Designing a helical minibinder against the antitoxin HicB

This site on HicB, an antitoxin from an Actinomycetes bacterium, posed a problem of mixed chemistry. A long helical stretch and a nearby loop presented oily side chains among charged and polar ones, and a binder had to cover the former without stranding the latter away from water.

Target sequence: MVEVVERKTYHVDAYQDDKWWVLQVQEMPNAISQVKSLDQADEWIREAINIVSDEPEDSFDVVIIPVVGEELEAALAEAREFAAELDQFQQRMARMSRSVVHELSKLNIKGKDIAAILKVSPQRVSQLLKGNK

Starting binder, 81 residues: MDLFKYFKKELAKLFSKMQKLIDALSKLADSDESKKIVRELRKEYRKLMKKLKKAGTIDELEEIYDELKQLYEDVADAMMQ

Folding the sequences together gives this model.
């Protein structure tokens, strides 16, 4: 009985680095190559896979996955995370300032002295006592 | 607790992250126009950092936060260009 052995498919990420595409096989991280255009990618990465694995170049399939905009997408993700951190800082500043002002007021510390302790204007202390930011 | 020192320290961490964000934008800049934009953003960052170092009140930290938020919006807009 002859079993049909499924051909391996290697997924190859192609990252643009200056004027080159850097190729890296997901399933075989030490199989790496470089090409000037993606139409050369299949040929060159098959050679790299053969060198690393000793598999014949025609014994497997290759899927070239261009990773375009990854640097931009990473930067945008960092920007969105930073925006969330900005909002969290503002909320923390408002909440903690209000909490401290209210506790000092409960101790009968006058607004002018509260302002000196927190290093804020007396107008700001009045606003914080009202619950407004 | 010294609330001013706490907020100043936390805001400084945001500045460090802003610098990394501008650095990421700089790697994307490939034209003379985009590189000029990055240079102006770095100049504004340095101006705000000097304000942060001299800040002595929470009111000043809030003003600096507002300016840092504006700088963030400028950086984010530049990324979409």
């Amino acid at each position: 009985m002859v079993e049909v052995v499924e051909r391996k498919t290697y997924h190859v990420d192609a990252y643009q680095d200056d004027k080159w595409w850097v190729l890296q096989v997901q399933e075989m991280p030490n199989a790496i190559s470089q090409v000037k255009s993606l139409d050369q990618a299949d040929e060159w990465i098959r050679e790299a896979i053969n060198i690393v694995s000793d598999e014949p170049e025609d014994s497997f399939d290759v899927v070239i996955i261009p990773v375009v905009g990854e640097e931009l997408e990473a930067a945008l993700a960092e920007a969105r995370e930073f925006a969330a951190e900005l909002d969290q800082f503002q909320q923390r500043m408002a909440r903690m300032s209000r909490s401290v002002v209210h506790e000092l007021s409960k101790l009968n510390i006058k607004g002018k002295d509260i302002a000196a302790i927190l290093k804020v204007s007396p107008q700001r202390v009045s606003q914080l006592l009202k619950g407004n930011k | 607790m010294d609330l001013f020192k706490y907020f100043k320290k936390e805001l400084a961490k945001l500045f460090s992250k802003m610098q990394k964000l501008i650095d990421a934008l700089s790697k994307l800049a490939d034209s003379d126009e985009s590189k000029k934009i990055v240079r102006e953003l770095r100049k504004e960052y340095r101006k705000l950092m000097k304000k942060l170092k001299k800040a002595g009140t929470i009111d000043e930290l809030e003003e600096i936060y507002d300016e840092l938020k504006q700088l963030y919006e400028d950086v984010a807009d530049a990324m979409m260009q």

All structures and outcomes here came from computation, not from experiment. Each mutant was made from the running best, initially the starting binder, and compared with it.

1. The F7Y+L14F+L28F mutant's predicted grip on the target was looser than before. In the binder's first helix, Tyr7 hydrogen-bonded to the target's Gln90 but gave up the contact Phe7 had made with Met96. Phe14 added the target's Leu86 to its neighbors, and Phe28 kept Glu71 and Leu72. Trading a nonpolar contact for a polar one may have been costly, and the starting binder was retained.

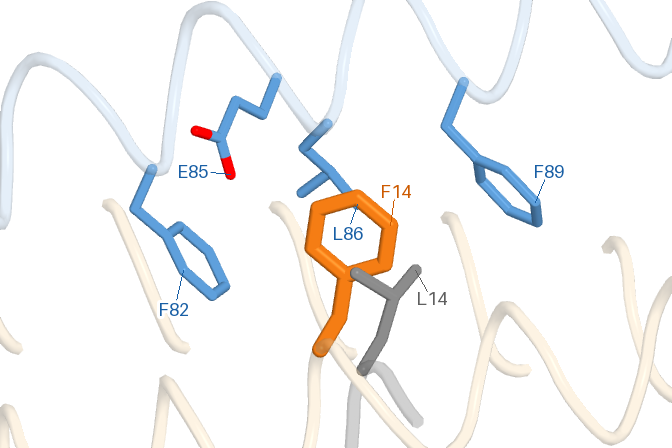
L14F beside the target's Phe82, Glu85, Leu86 and Phe89, with the old side chain gray, the new one orange and target residues blue. Only one of the repeated predictions is pictured each time, with dashes for its possible hydrogen bonds; the text follows the consensus of the predictions, so the two can differ.

2. Predicted affinity for the G56K+Y65S+K69A mutant went up. In the binder's third helix, Tyr65 had lain across the target's Leu86, Phe89 and Gln90, whereas Ser65 engaged only Gln90, through a hydrogen bond. Positions 56 and 69 remained marginal. The binder's Phe7 now reached the target's Phe89, and Leu14 reached Leu86, so removing bulk perhaps let the first helix settle closer. This became the running best.

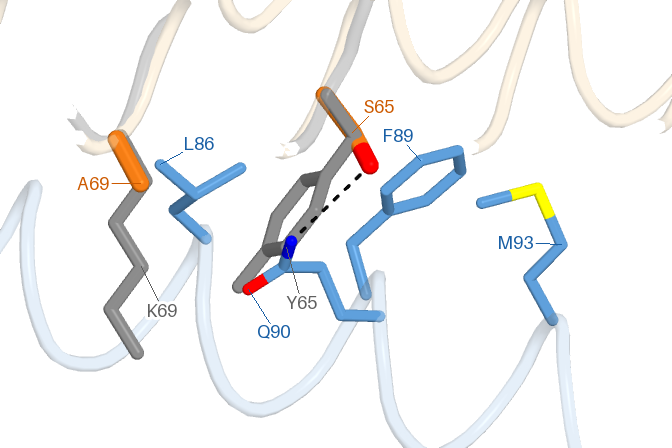
Y65S and K69A near the target's Leu86, Phe89, Gln90 and Met93, with the old binder laid onto the new pose.

3. With Y6M+R46D+T57L, the binder's modelled hold was essentially unchanged. Met6 replaced tyrosine against the target's Met96, and position 46 stayed out of the interface. In the binder's loop, Leu57 leaned on the target's Lys119 and Val120, where threonine had only grazed Lys119. The added contact brought no net gain, and mutant 2 stayed.

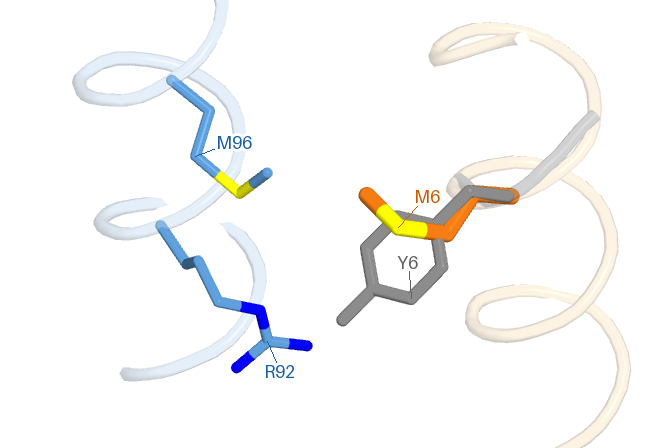
Y6M beside the target's Arg92 and Met96.

4. E10F+L28I+I58A was predicted to make the binder bind much worse. At the start of the third helix, Ala58 kept the backbone hydrogen bond to the target's Lys119 but lost isoleucine's contacts with Met93 and Val120, plausibly leaving a hydrophobic gap. Ile28 drew back from the target's Glu71 and Leu72, while Phe10 added contact with Arg92. The mutant was dropped.

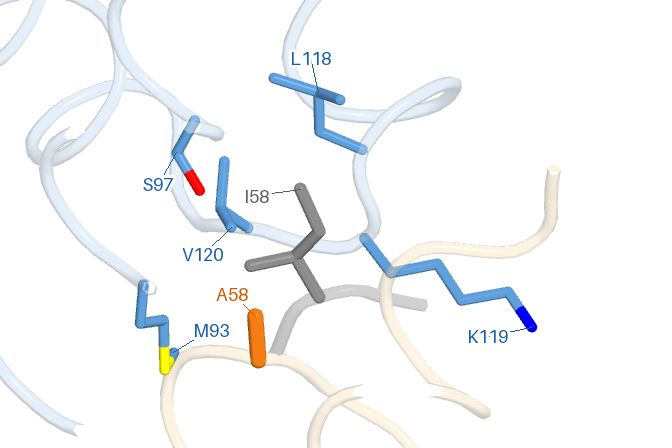
I58A among the target's Met93, Ser97, Leu118, Lys119 and Val120.

5. I58W+D59T+S65L was likely a large setback. Trp58 retained isoleucine's partners, but Thr59 lost the hydrogen bonds that aspartate had made to the side chain and backbone of the target's Ser121. Leu65 exchanged the bond to the target's Gln90 for nonpolar contact with Leu86 and Phe89. Lost polar anchoring or crowding could each have explained the result, and mutant 2 remained in place.

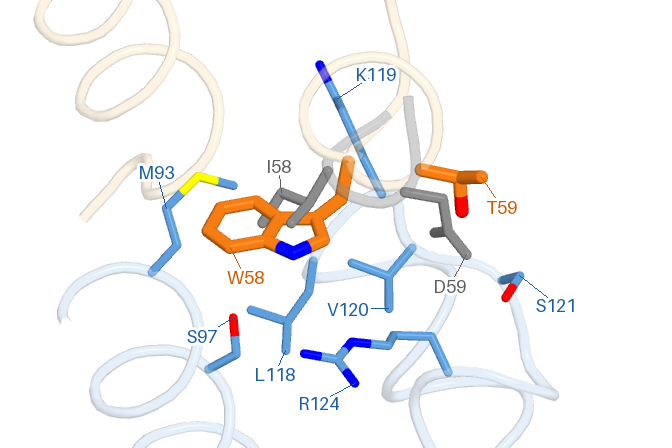
I58W and D59T near the target's Met93, Lys119, Val120, Ser121 and Arg124.

6. The E10N+L28V+E62K mutant's affinity probably sank below the running best. Glu62, in the third helix, had formed a salt bridge with the target's Arg124. Lys62 still touched the target's Met93 but could not pair with another positive charge. Val28 also retreated from the target's Glu71 and Leu72, while Asn10 stayed on Phe89. Nothing was carried forward.

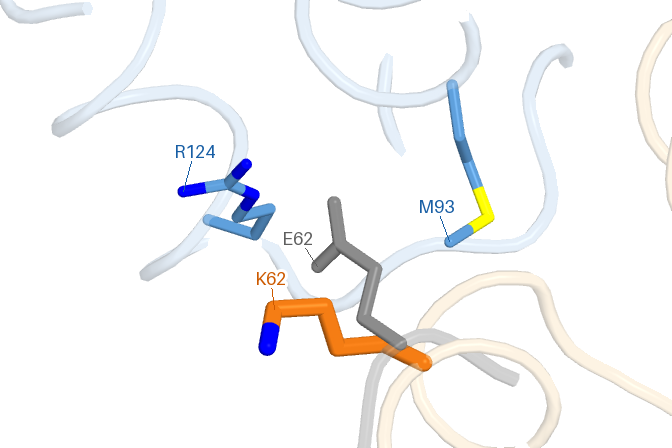
E62K beside the target's Met93 and Arg124.

7. The T57M+Y72N+D77K mutant's computed grip was tighter than before. The long, flexible Met57 stretched along the target's loop at Lys119, Val120 and Ser121. In the third helix, Asn72 preserved tyrosine's hydrogen bond to the backbone of the target's Ala79 and its contact with Phe82, using a much smaller side chain. Lys77 made no lasting contact. No substitution could be credited alone, and all three entered the new running best.

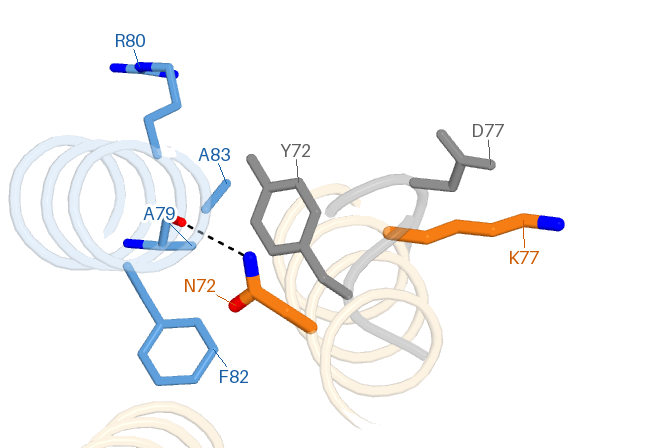
Y72N and D77K near the target's Ala79, Arg80, Phe82 and Ala83.

8. Predicted affinity for the L14E+L21I+L68K mutant went down sharply. Leu14 had sat among the target's Phe82, Glu85, Leu86 and Phe89. Glu14 lost the aromatic partners and brought a negative charge close to Glu85. Lys68, in the third helix, let go of the target's Phe82, and Ile21 lost Glu78. Placing charges against this oily patch probably did the damage, and mutant 7 was kept.

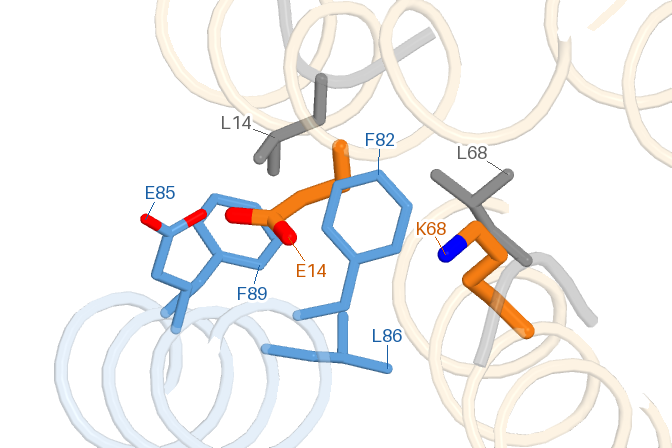
L14E and L68K against the target's Phe82, Glu85, Leu86 and Phe89.

9. With K5D+M18Q+M57L, the predicted hold was about the same. Gln18, in the first helix, touched the target's Phe82 as methionine had, and Asp5 only brushed Lys119. Leu57 kept the target's Lys119 and Val120 but fell short of Ser121, suggesting that methionine's extra reach mattered little. The running best did not change.

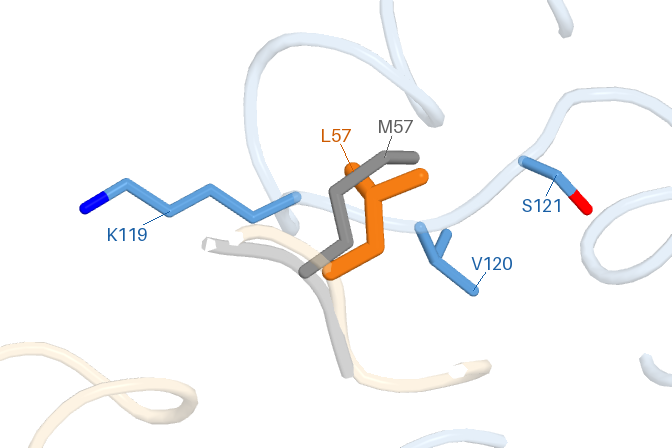
M57L along the target's Lys119, Val120 and Ser121.

10. L61F+S65A+N72S was expected to make the binder bind no differently. Ala65 lost the hydrogen bond to the target's Gln90, and Ser72 lost the one to the Ala79 backbone, so neither appeared essential. Such bonds often earn little because they replace bonds to water. Phe61, like leucine, merely skimmed the target's Met93. Mutant 7 stood.

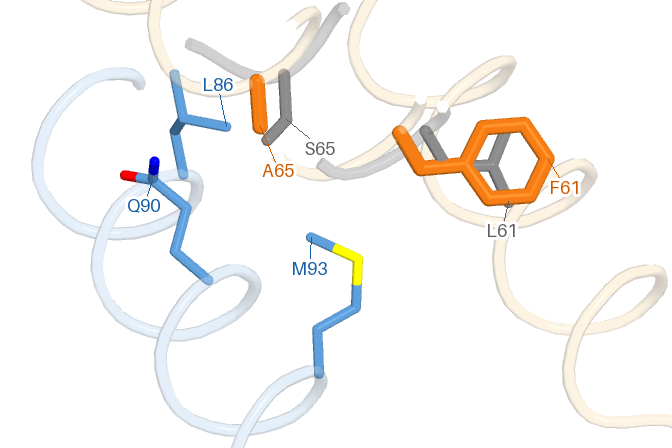
S65A and L61F near the target's Leu86, Gln90 and Met93.

11. F4W+K56W+L68W was likely a major setback. Trp4 kept phenylalanine's contact with the target's Lys119, and Trp56 remained peripheral. Trp68, despite its size, hardly met the target's Phe82 and Leu86, against which leucine had rested. The rigid indole may not have fitted that space, and the mutant was set aside.

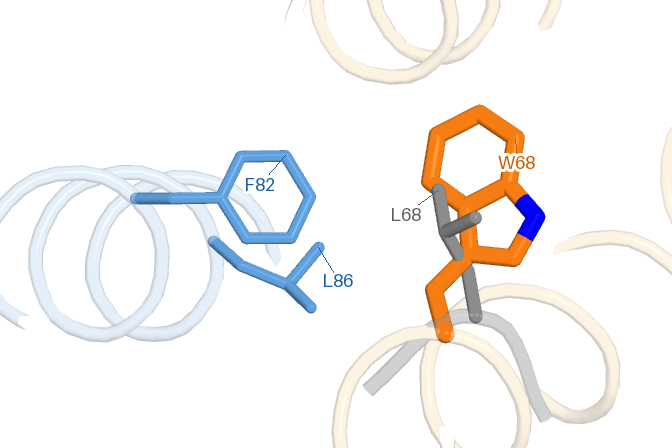
L68W beside the target's Phe82 and Leu86.

12. The L14F+D66K+N72D mutant's affinity probably stayed level with the running best. Phe14 kept all of leucine's partners, which hinted that it had not been the main liability in mutant 1. Lys66 lost aspartate's hydrogen bond to the target's Gln90, although the binder's Ser65 gained a backbone bond there. Asp72 stayed on the target's Phe82 without bonding to Ala79. These substitutions were not adopted.

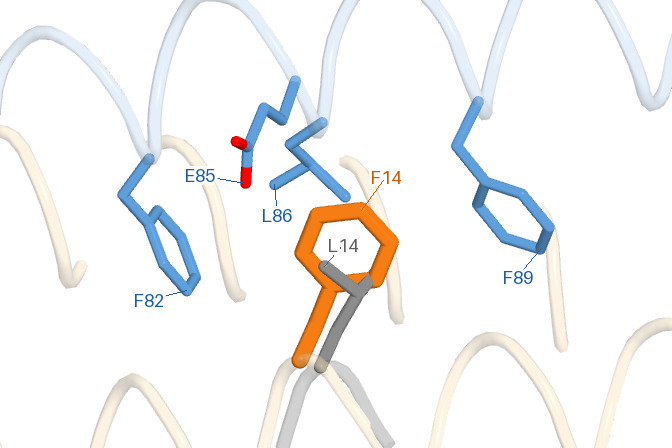
L14F among the target's Phe82, Glu85, Leu86 and Phe89.

13. The F7R+K17V+L68K mutant's modelled grip was far looser than before. The binder adopted a different pose, with none of the new side chains in stable contact. Gone were Phe7's contacts with the target's Phe89, Met93 and Met96, Lys17's salt bridge to Glu85, and Leu68's contacts with Phe82 and Leu86. Charges at two hydrophobic positions probably disfavored the original arrangement. Mutant 7 was retained.

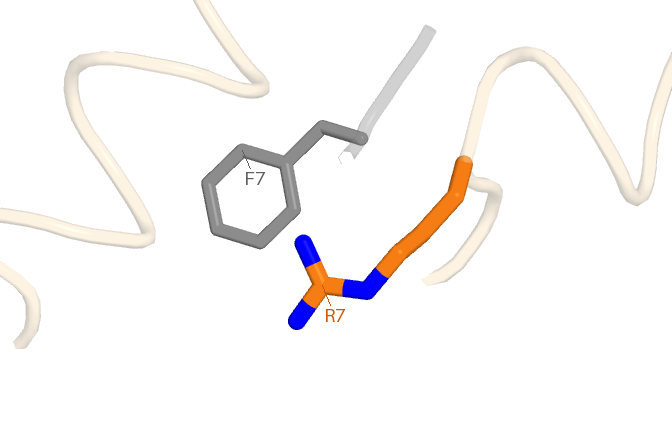
F7R with the old binder laid onto the new pose, where no target residue was close enough to draw.

14. Predicted affinity for the I58N+N72L+M79W mutant went down. Asn58 added a hydrogen bond to the backbone of the target's Leu118 but surrendered isoleucine's nonpolar contacts with Met93, Leu118 and Val120, apparently a poor exchange. The binder's Leu72 lost the bond to the target's Ala79, and its Trp79 shifted from the target's Ala75 and Leu76 to Leu72. The mutant was discarded.

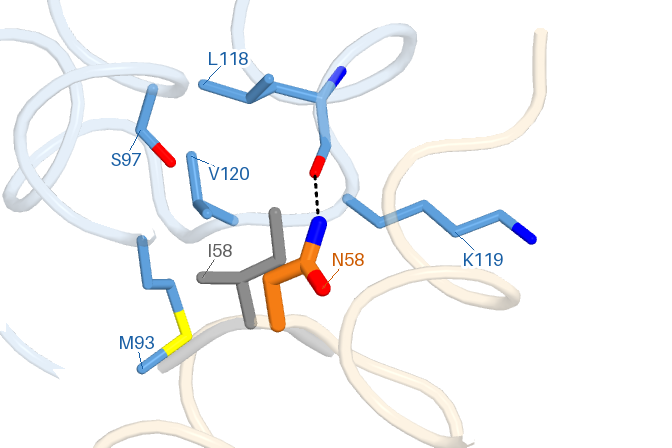
I58N among the target's Met93, Ser97, Leu118, Lys119 and Val120.

15. With Y6M+M18Q+N72H, the computed hold was again essentially unchanged. Met6 and Gln18 preserved the contacts with the target's Met96 and Phe82, respectively. His72 kept the backbone bond to the target's Ala79 and spread onto Ala83, with no evident reward. Mutant 7 remained the running best.

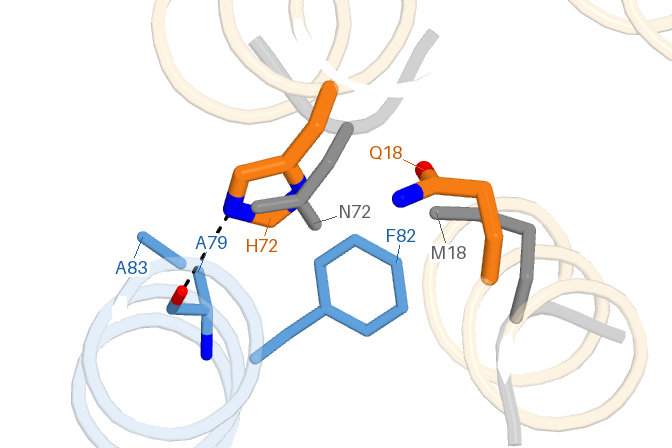
N72H and M18Q near the target's Ala79, Phe82 and Ala83.

16. Y6W+L11F+L21F was predicted to make the binder bind worse. All three first-helix positions kept their partners, and Trp6 added the target's Arg92, although the binder's Phe7 slipped off the target's Phe89. Crowding by the larger rings was possible, but the contacts offered no clear explanation. The mutant was not kept.

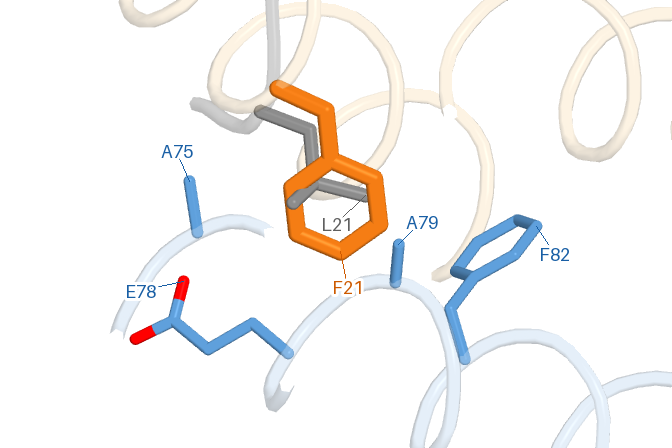
L21F beside the target's Ala75, Glu78, Ala79 and Phe82.

The overall best was mutant 7, carrying G56K+T57M+Y65S+K69A+Y72N+D77K. It had a confidently modelled interface and was predicted to bind far better than the starting binder.

Final sequence: MDLFKYFKKELAKLFSKMQKLIDALSKLADSDESKKIVRELRKEYRKLMKKLKKAKMIDELEEISDELAQLNEDVAKAMMQ

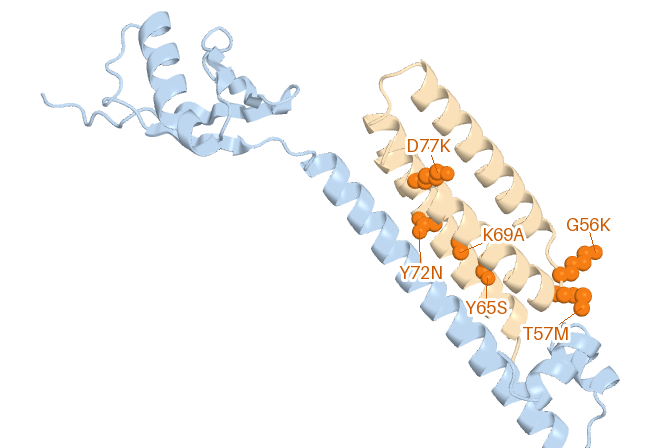
The final complex, with the target pale blue, the binder pale orange and side chains that differ from the start as orange spheres.

Because substitutions came in groups, the lessons for single positions remained inferences. The predictions favored a well-fitted hydrophobic core: the binder's Phe7 against the target's Phe89, Met93 and Met96, leucine or phenylalanine at 14 and leucine at 68 against Phe82 and Leu86, and Ile58 against Met93, Leu118 and Val120. They also favored keeping the binder's Leu21 and Leu28 farther along the target's helix.

Around that core, the favored designs paired the binder's Asp59 with the target's Ser121, Glu62 with Arg124, and Lys17 with Glu85. They had a small residue at binder position 65 and methionine or leucine at 57, while positions 6 and 18 allowed some variation and 72 accepted several polar side chains. The predictions argued against charges at 7, 14 or 68, a positive charge at 62, smaller or polar residues at 58, and tryptophan at 58 or 68.